# Reviewing a nanobody against a Neomegalonema SCP2 protein

The target is an SCP2 sterol-binding domain-containing protein from Neomegalonema, possibly just one domain of it.

Target sequence: MDAQKIAKAVETAKDKLSGADSLGATILFEFKDGGAVFVDGRGGAPEVREGTPGEEAQCVIRANFDTFKELMDGELNPTVAFMTGKIKIDGSMGVAMKLAQIL

Starting nanobody (VHH): QVQLVESGGGLVQAGGSLRLSCAASGSTVSDYNMGWYRQAPGKERELVAAILIDGSTHYADSVKGRFTISRDNAKNTVYLQMNSLKPEDTAVYYCNFQLLVLRGGGDGYDHYWGKGTPVTVSS

Folding the sequences together gives this model.
Amino acid sequence: MDAQKIAKAVETAKDKLSGADSLGATILFEFKDGGAVFVDGRGGAPEVREGTPGEEAQCVIRANFDTFKELMDGELNPTVAFMTGKIKIDGSMGVAMKLAQIL
Amino acid sequence: QVQLVESGGGLVQAGGSLRLSCAASGSTVSDYNMGWYRQAPGKERELVAAILIDGSTHYADSVKGRFTISRDNAKNTVYLQMNSLKPEDTAVYYCNFQLLVLRGGGDGYDHYWGKGTPVTVSS
């Protein structure tokens, strides 16, 4: 994944999560083409930065970039994304559920 | 203990119809997101239709307009009505119940699969 896509992914996640309450956890979005977005939700408002694939997080969400974008834009239901296998979840499913409620 | 039993599969000619049933025990069907999946030989299992807790539905593009998922809470059963069947619909069909839950000391993910009901559509 090129640097332009990663920067866009970080910006998109920041915009989507900017008004959210604390998630109480860390989340890594890991993209199939490489690259990652890290969300530190342990404090108040979630903080978003570029992540590193394989970086430790309480919830790891794996998807391709198009799926990630559809989720953040509200065009894909998170439950359906999970049921179709468009996303894979490692770690805390409860954290994933909290995130799905925000999206 | 949650158990799911599929029925209604069989052999049918192209253009025909079948209704699959997924009868649940040990749970209430309206408390779960429900999916019908299928797996043809040599292929990965795919979601065909879903009915979510809120009643909204989702269909794979390959079955839109031909298949209908529904839920009967009084019978604790989920159905898949399959119309205008095609040979490419041949597969083993599985029902699946899913719910994310929070438990004391952690969180959890309840999911249950039926054993499957085979469907063969002949030309």

The site is largely hydrophobic. Target helices supply Thr79, Val80, Phe82, Met83, Thr84, Met93, Gly94 and Met97, and loops add Asn77 and Ser92. In the starting nanobody, CDR2 and the framework meet the stretch from Thr79 to Thr84, while CDR3 reaches from Phe82 and Met83 across to Ser92, Met93, Gly94 and Met97.

Numbering runs sequentially along each chain and follows no antibody scheme. All structures and changes in binding are computed, and none is measured. Each mutant is built on, and compared with, the best design so far, called the working design.

## Leucine 52 to proline and glutamine 98 to glutamate

This pair is predicted to impair binding severely. Leu52 in CDR2 originally rests on target Thr79, and Gln98 in CDR3 on target Met83, but the mutant cannot be placed reliably. Proline may distort CDR2 and glutamate brings charge to a nonpolar patch, so either could be responsible.

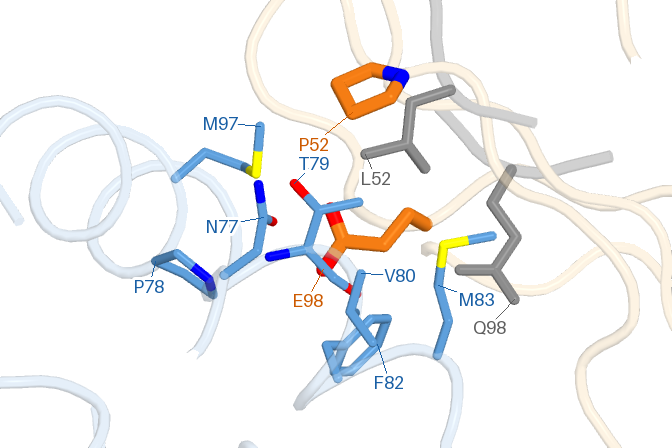
Leucine 52 to proline and glutamine 98 to glutamate near target Thr79, Phe82 and Met83, with old side chains gray, new ones orange and target residues blue. Only one of the repeated predictions is pictured each time, with dashes for its possible hydrogen bonds; the discussion ignores those that don't recur across predictions.

## Leucine 52 to tyrosine

Tyrosine is expected to reduce affinity sharply. Leucine lies against target Thr79, whereas the mutant has no dependable modelled complex. The phenol ring may be too bulky for this spot.

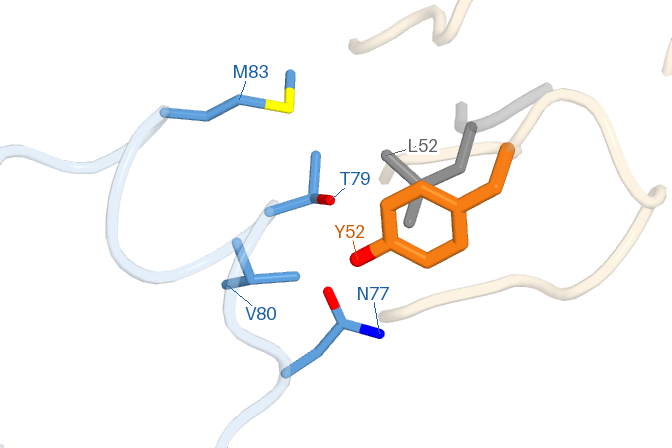
Leucine 52 to tyrosine beside target Thr79, Val80 and Met83.

## Methionine 34 to isoleucine

This CDR1 substitution is predicted to improve binding and enters the working design. Both side chains only graze target Met83, so contacts do not explain the gain. The stiffer, branched isoleucine may help support the nanobody's own structure.

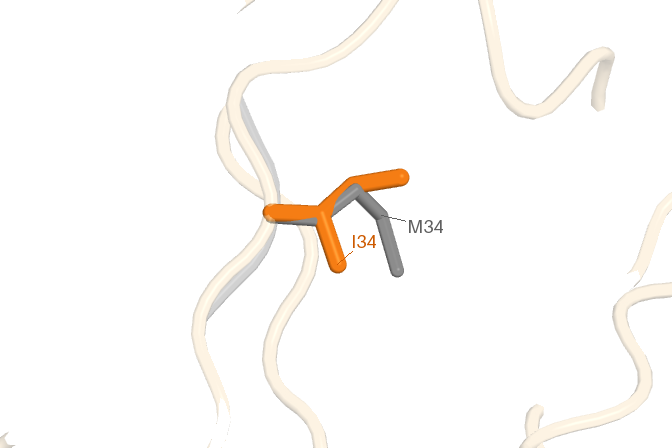
Methionine 34 to isoleucine, with no target residue near enough to draw.

## Asparagine 33 to threonine and glycine 35 to serine

The result is a large predicted loss. In the working design's CDR1, Asn33 contacts target Thr79 and Gly35 skims target Met83; the mutant's placement is uncertain. An altered fit at Thr79 or crowding near Met83 could each contribute.

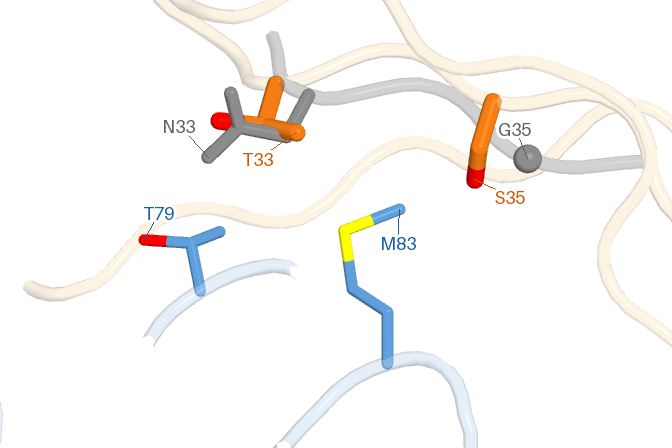
Asparagine 33 to threonine and glycine 35 to serine, with target Thr79 and Met83.

## Histidine 111 to serine

This substitution is predicted to be neutral and is not kept. Neither side chain at this CDR3 position holds a contact with the target. Elsewhere, binder Leu100 gains contact with target Gly94, and binder Asp107 loses a hydrogen bond to the target's Met93 backbone.

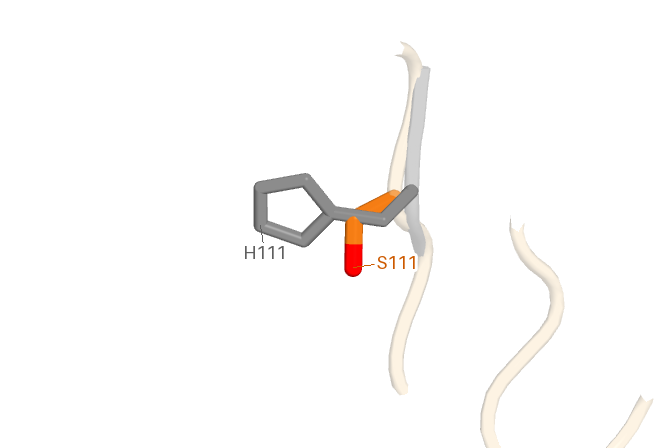
Histidine 111 to serine, with no target residue within drawing range.

## Glycine 106 to glutamate

Expected affinity stays about the same, and Gly106 remains. Neither residue engages the target consistently, which may be why this part of CDR3 tolerates added size and charge.

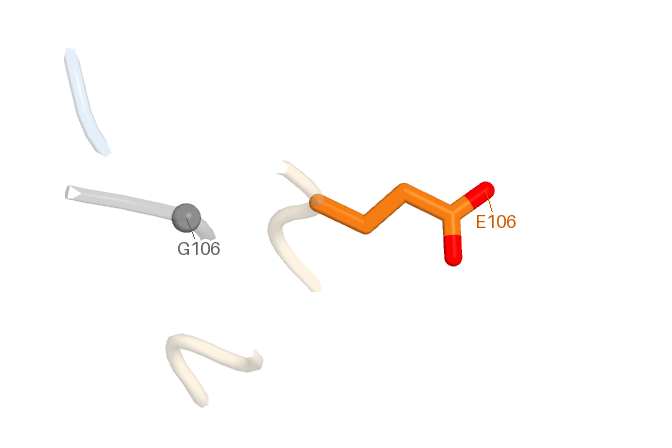
Glycine 106 to glutamate, with no target residue close enough to show.

## Glutamine 98 to leucine and leucine 100 to phenylalanine

Together these CDR3 substitutions are expected to enhance affinity, and both join Ile34 in the working design. Gln98 only brushes target Phe82 and Met83 in the preceding design, while Leu98 settles against them. Phe100 retains leucine's contacts with target Met93 and Met97 and also reaches Phe82, although binder Asp107 loses its packing against target Gly94.

Fuller nonpolar coverage is a plausible cause, since flexible methionines mould well around aliphatic and aromatic groups. Neither substitution can be credited alone.

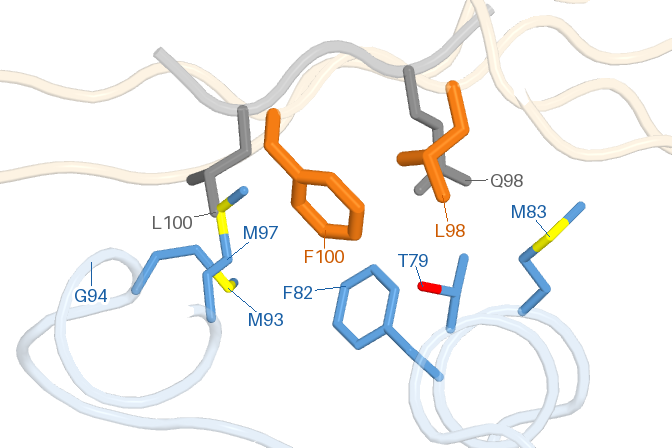
Glutamine 98 to leucine and leucine 100 to phenylalanine among target Phe82, Met83, Met93 and Met97.

## Phenylalanine 100 to threonine and glycine 108 to threonine

By the model, this CDR3 mutant is less likely to bind. Phe100 spans target Phe82, Met93 and Met97, but Thr100 reaches only Met97. Thr108 gives up glycine's faint contact with target Met93, while binder Leu102 picks up target Gly94. Losing the ring probably matters, though losing glycine's flexibility may too.

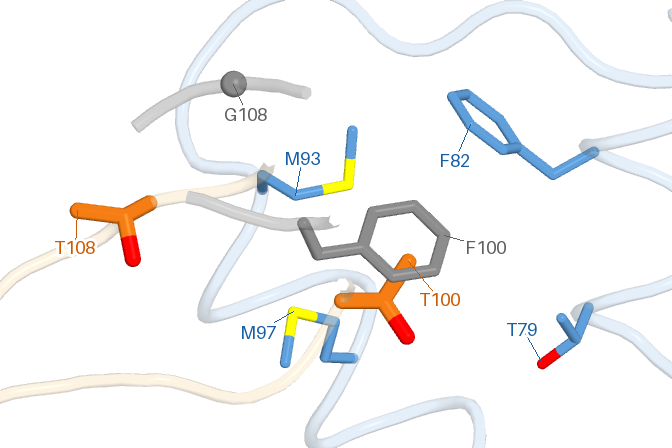
Phenylalanine 100 to threonine and glycine 108 to threonine near target Phe82, Met93 and Met97.

## Glycine 35 to phenylalanine and aspartate 107 to serine

The combination is predicted to be strongly deleterious, and no trustworthy complex emerges. Beforehand, Gly35 skims target Met83, while Asp107 in CDR3 touches target Met93 and hydrogen-bonds to Ser92 and the Gly94 backbone. A ring may not fit at position 35, and serine may be too short to preserve those bonds.

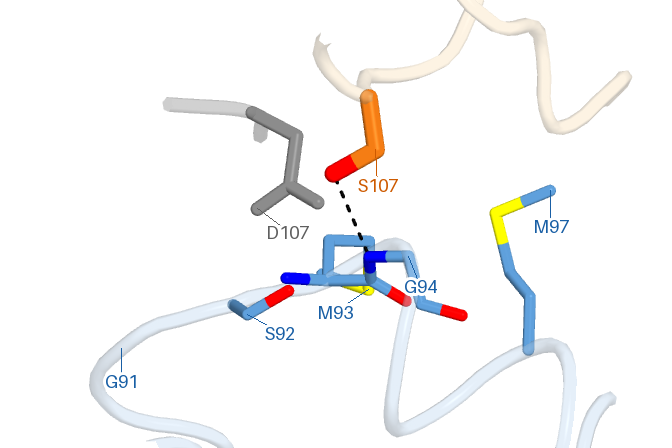
Aspartate 107 to serine beside target Ser92, Met93 and Gly94.

## Leucine 102 to isoleucine

Predicted binding is essentially unchanged, so Leu102 stays in CDR3. Isoleucine keeps the contact with target Met97 and adds Gly94, showing that an extra contact need not bring a benefit.

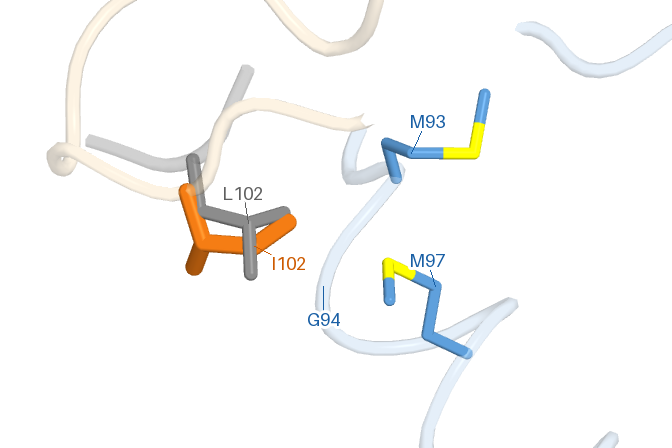
Leucine 102 to isoleucine with target Met93, Gly94 and Met97.

## Alanine 50 to tryptophan and histidine 58 to tyrosine

The model makes this CDR2 mutant far less likely to bind. Ala50 sits against target Met83 and His58 against target Val80, but no reliable arrangement is found after substitution. Tryptophan may overfill the space occupied by alanine's methyl group, though tyrosine's share is unresolved.

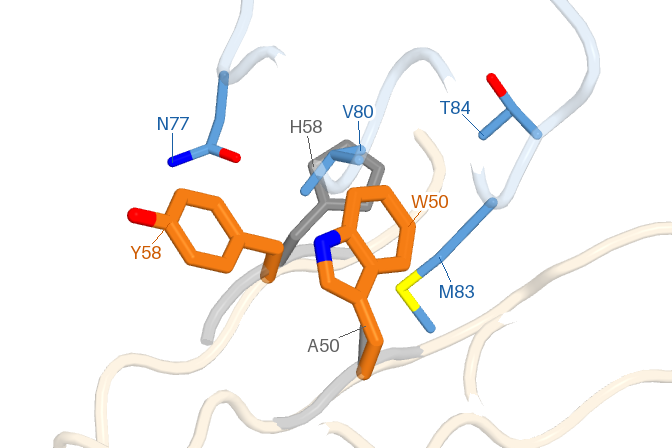
Alanine 50 to tryptophan and histidine 58 to tyrosine, overlaid on the earlier design's pose near target Val80, Met83 and Thr84.

## Isoleucine 34 to lysine and glycine 108 to leucine

These substitutions are expected to reduce affinity. Lys34 grazes target Met83 just as isoleucine does, and Leu108 loses glycine's marginal contact with target Met93. Such small shifts explain little. Position 34 usually faces a nanobody's core, where charge is costly, and replacing Gly108 may constrain CDR3.

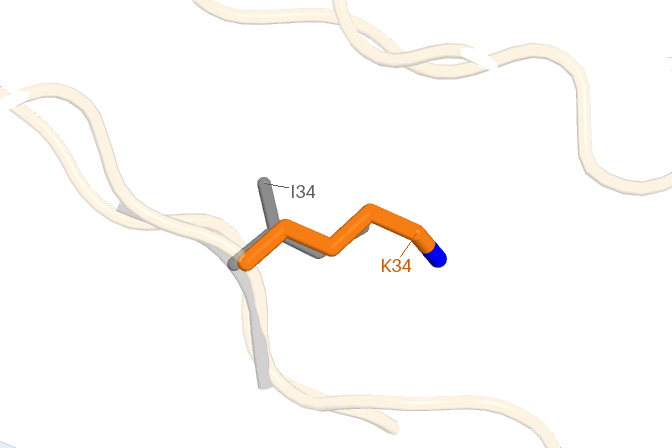
Isoleucine 34 to lysine, with no target residue close enough to appear.

## Leucine 102 to valine

Valine is predicted to be neutral and is not adopted. It still reaches target Met97, suggesting that leucine, isoleucine and valine all offer enough nonpolar surface here.

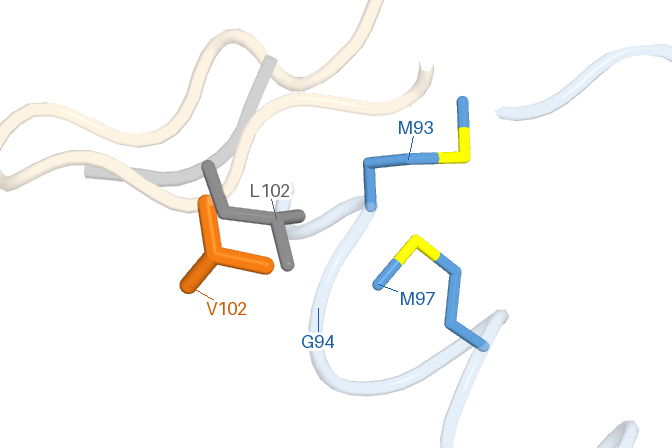
Leucine 102 to valine near target Met93, Gly94 and Met97.

## Leucine 52 to phenylalanine

A large predicted loss follows. Phenylalanine keeps leucine's contact with target Thr79 and adds Val80, but binder Asn33 no longer meets Thr79. As with tyrosine, an aromatic ring may disturb the fit around this threonine.

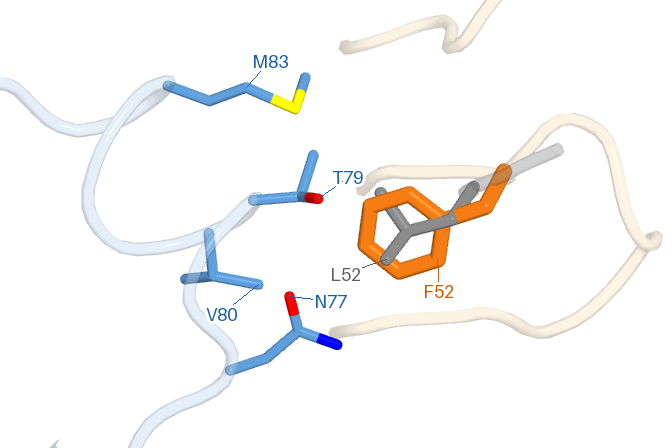
Leucine 52 to phenylalanine beside target Thr79, Val80 and Met83.

## Aspartate 107 to leucine

This substitution is predicted to impair binding. Leucine lies against target Met93, Gly94 and Met97 but cannot make aspartate's hydrogen bonds to Ser92 and the Gly94 backbone. Binder Leu102 also loses target Met97. Added hydrophobic contact seems a poor trade where the target offers hydroxyl and backbone groups.

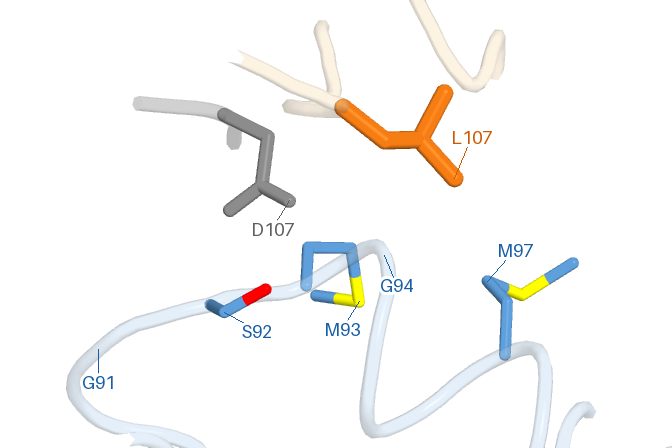
Aspartate 107 to leucine with target Ser92, Met93, Gly94 and Met97.

## Leucine 52 to phenylalanine and leucine 98 to isoleucine

Expected affinity falls steeply. Phe52 again adds target Val80 to its Thr79 contact while binder Asn33 loses Thr79. Ile98 retains target Met83 but lacks leucine's contact with Phe82. Because Phe52 alone gives a large predicted loss, the cost of Ile98 is unclear.

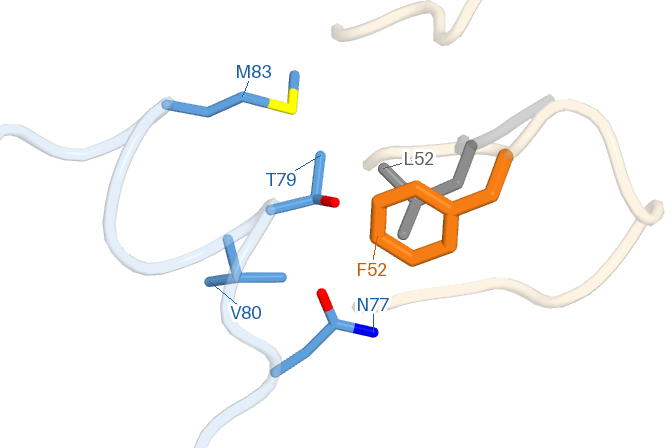
Leucine 52 to phenylalanine in the double mutant, near target Thr79, Val80 and Met83.

## Glycine 35 to proline and leucine 102 to valine

This pair is predicted to be highly deleterious. Pro35 meets target Met83 more fully than glycine does, and binder Asn33 and Leu52 also gain contact with it. Val102 loses target Met97 and only brushes Gly94. Since valine alone appears neutral, proline is the likelier cause, perhaps by distorting the backbone and shifting the interface.

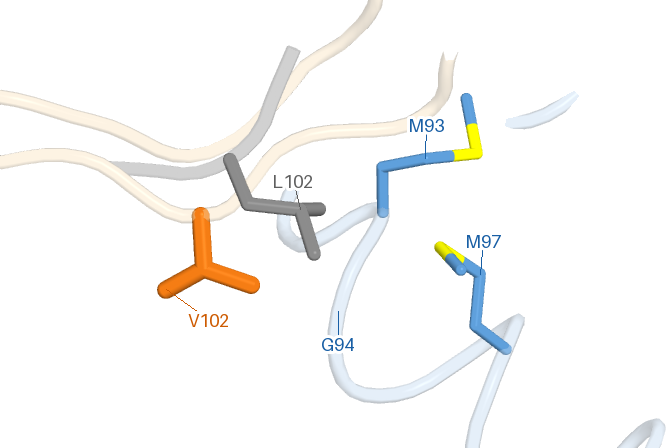
Leucine 102 to valine in the double mutant, with target Met93, Gly94 and Met97.

## Leucine 52 to alanine

Alanine is expected to reduce affinity greatly. Leucine's contact with target Thr79 disappears, and no lasting contact replaces it. Alongside the aromatic and proline mutants, this suggests that the position needs both leucine's reach and its shape.

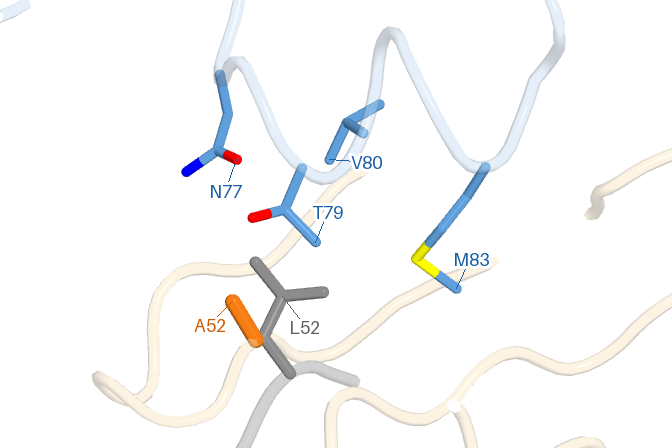
Leucine 52 to alanine near target Thr79, Val80 and Met83.

## Histidine 58 to phenylalanine

The mutant is about as likely to bind, by the model, and His58 stays. Phenylalanine preserves the contact with target Val80 and adds Thr84, so either ring appears adequate.

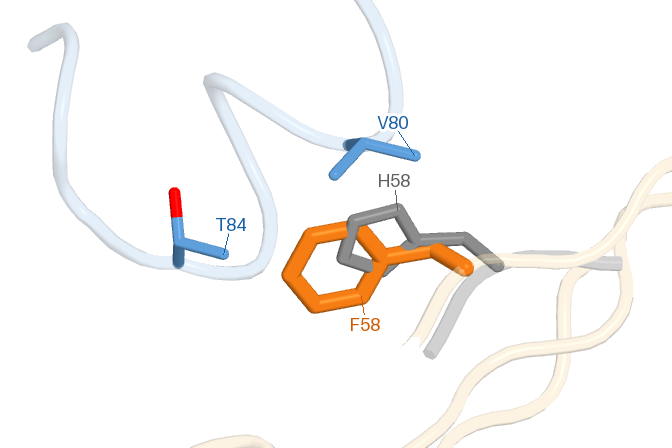
Histidine 58 to phenylalanine beside target Val80 and Thr84.

## The final design and what the target wants

The best design overall carries methionine 34 to isoleucine, glutamine 98 to leucine and leucine 100 to phenylalanine. It is predicted to bind far better than the starting nanobody, with moderate confidence in the modelled interface.

Final sequence: QVQLVESGGGLVQAGGSLRLSCAASGSTVSDYNIGWYRQAPGKERELVAAILIDGSTHYADSVKGRFTISRDNAKNTVYLQMNSLKPEDTAVYYCNFLLFVLRGGGDGYDHYWGKGTPVTVSS

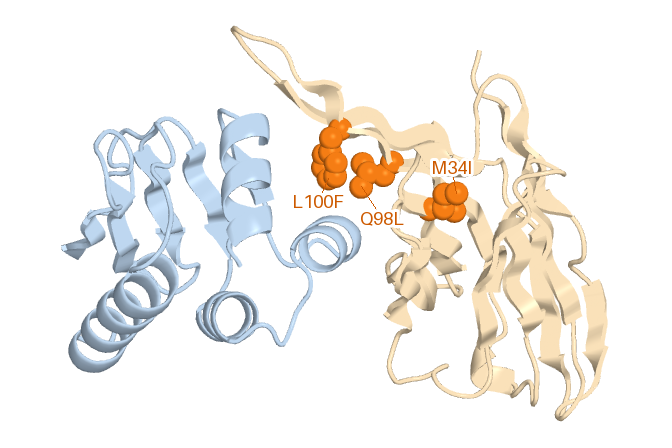
The final complex, with the target pale blue, the binder pale orange and side chains that differ from the start as orange spheres.

The predictions favor hydrophobic coverage of target Phe82, Met83, Met93 and Met97. Binder Leu98 and Phe100 supply it as a pair, alongside Tyr109 and a branched aliphatic residue at 102. At the polar edge they favor Asp107, which hydrogen-bonds to target Ser92 and the Gly94 backbone. In the framework, Tyr37 hydrogen-bonds to the target's Met83 backbone and Leu47 covers Met83 and Thr84, though these residues, like Tyr109, are untested.

Around target Thr79, the predictions favor binder Leu52 with Asn33 beside it. Isoleucine is preferred at 34, histidine or phenylalanine serves at 58, and the substitutions tried at 106 and 111 make little difference.

The clearest things to avoid, by the model, are an aromatic or very small residue at 52 and a hydrophobic replacement for Asp107. Evidence from double mutants also argues, less directly, for keeping Gly35 and Gly108, a small residue at 50 and a large nonpolar one at 100, and for avoiding charge at 34 and 98.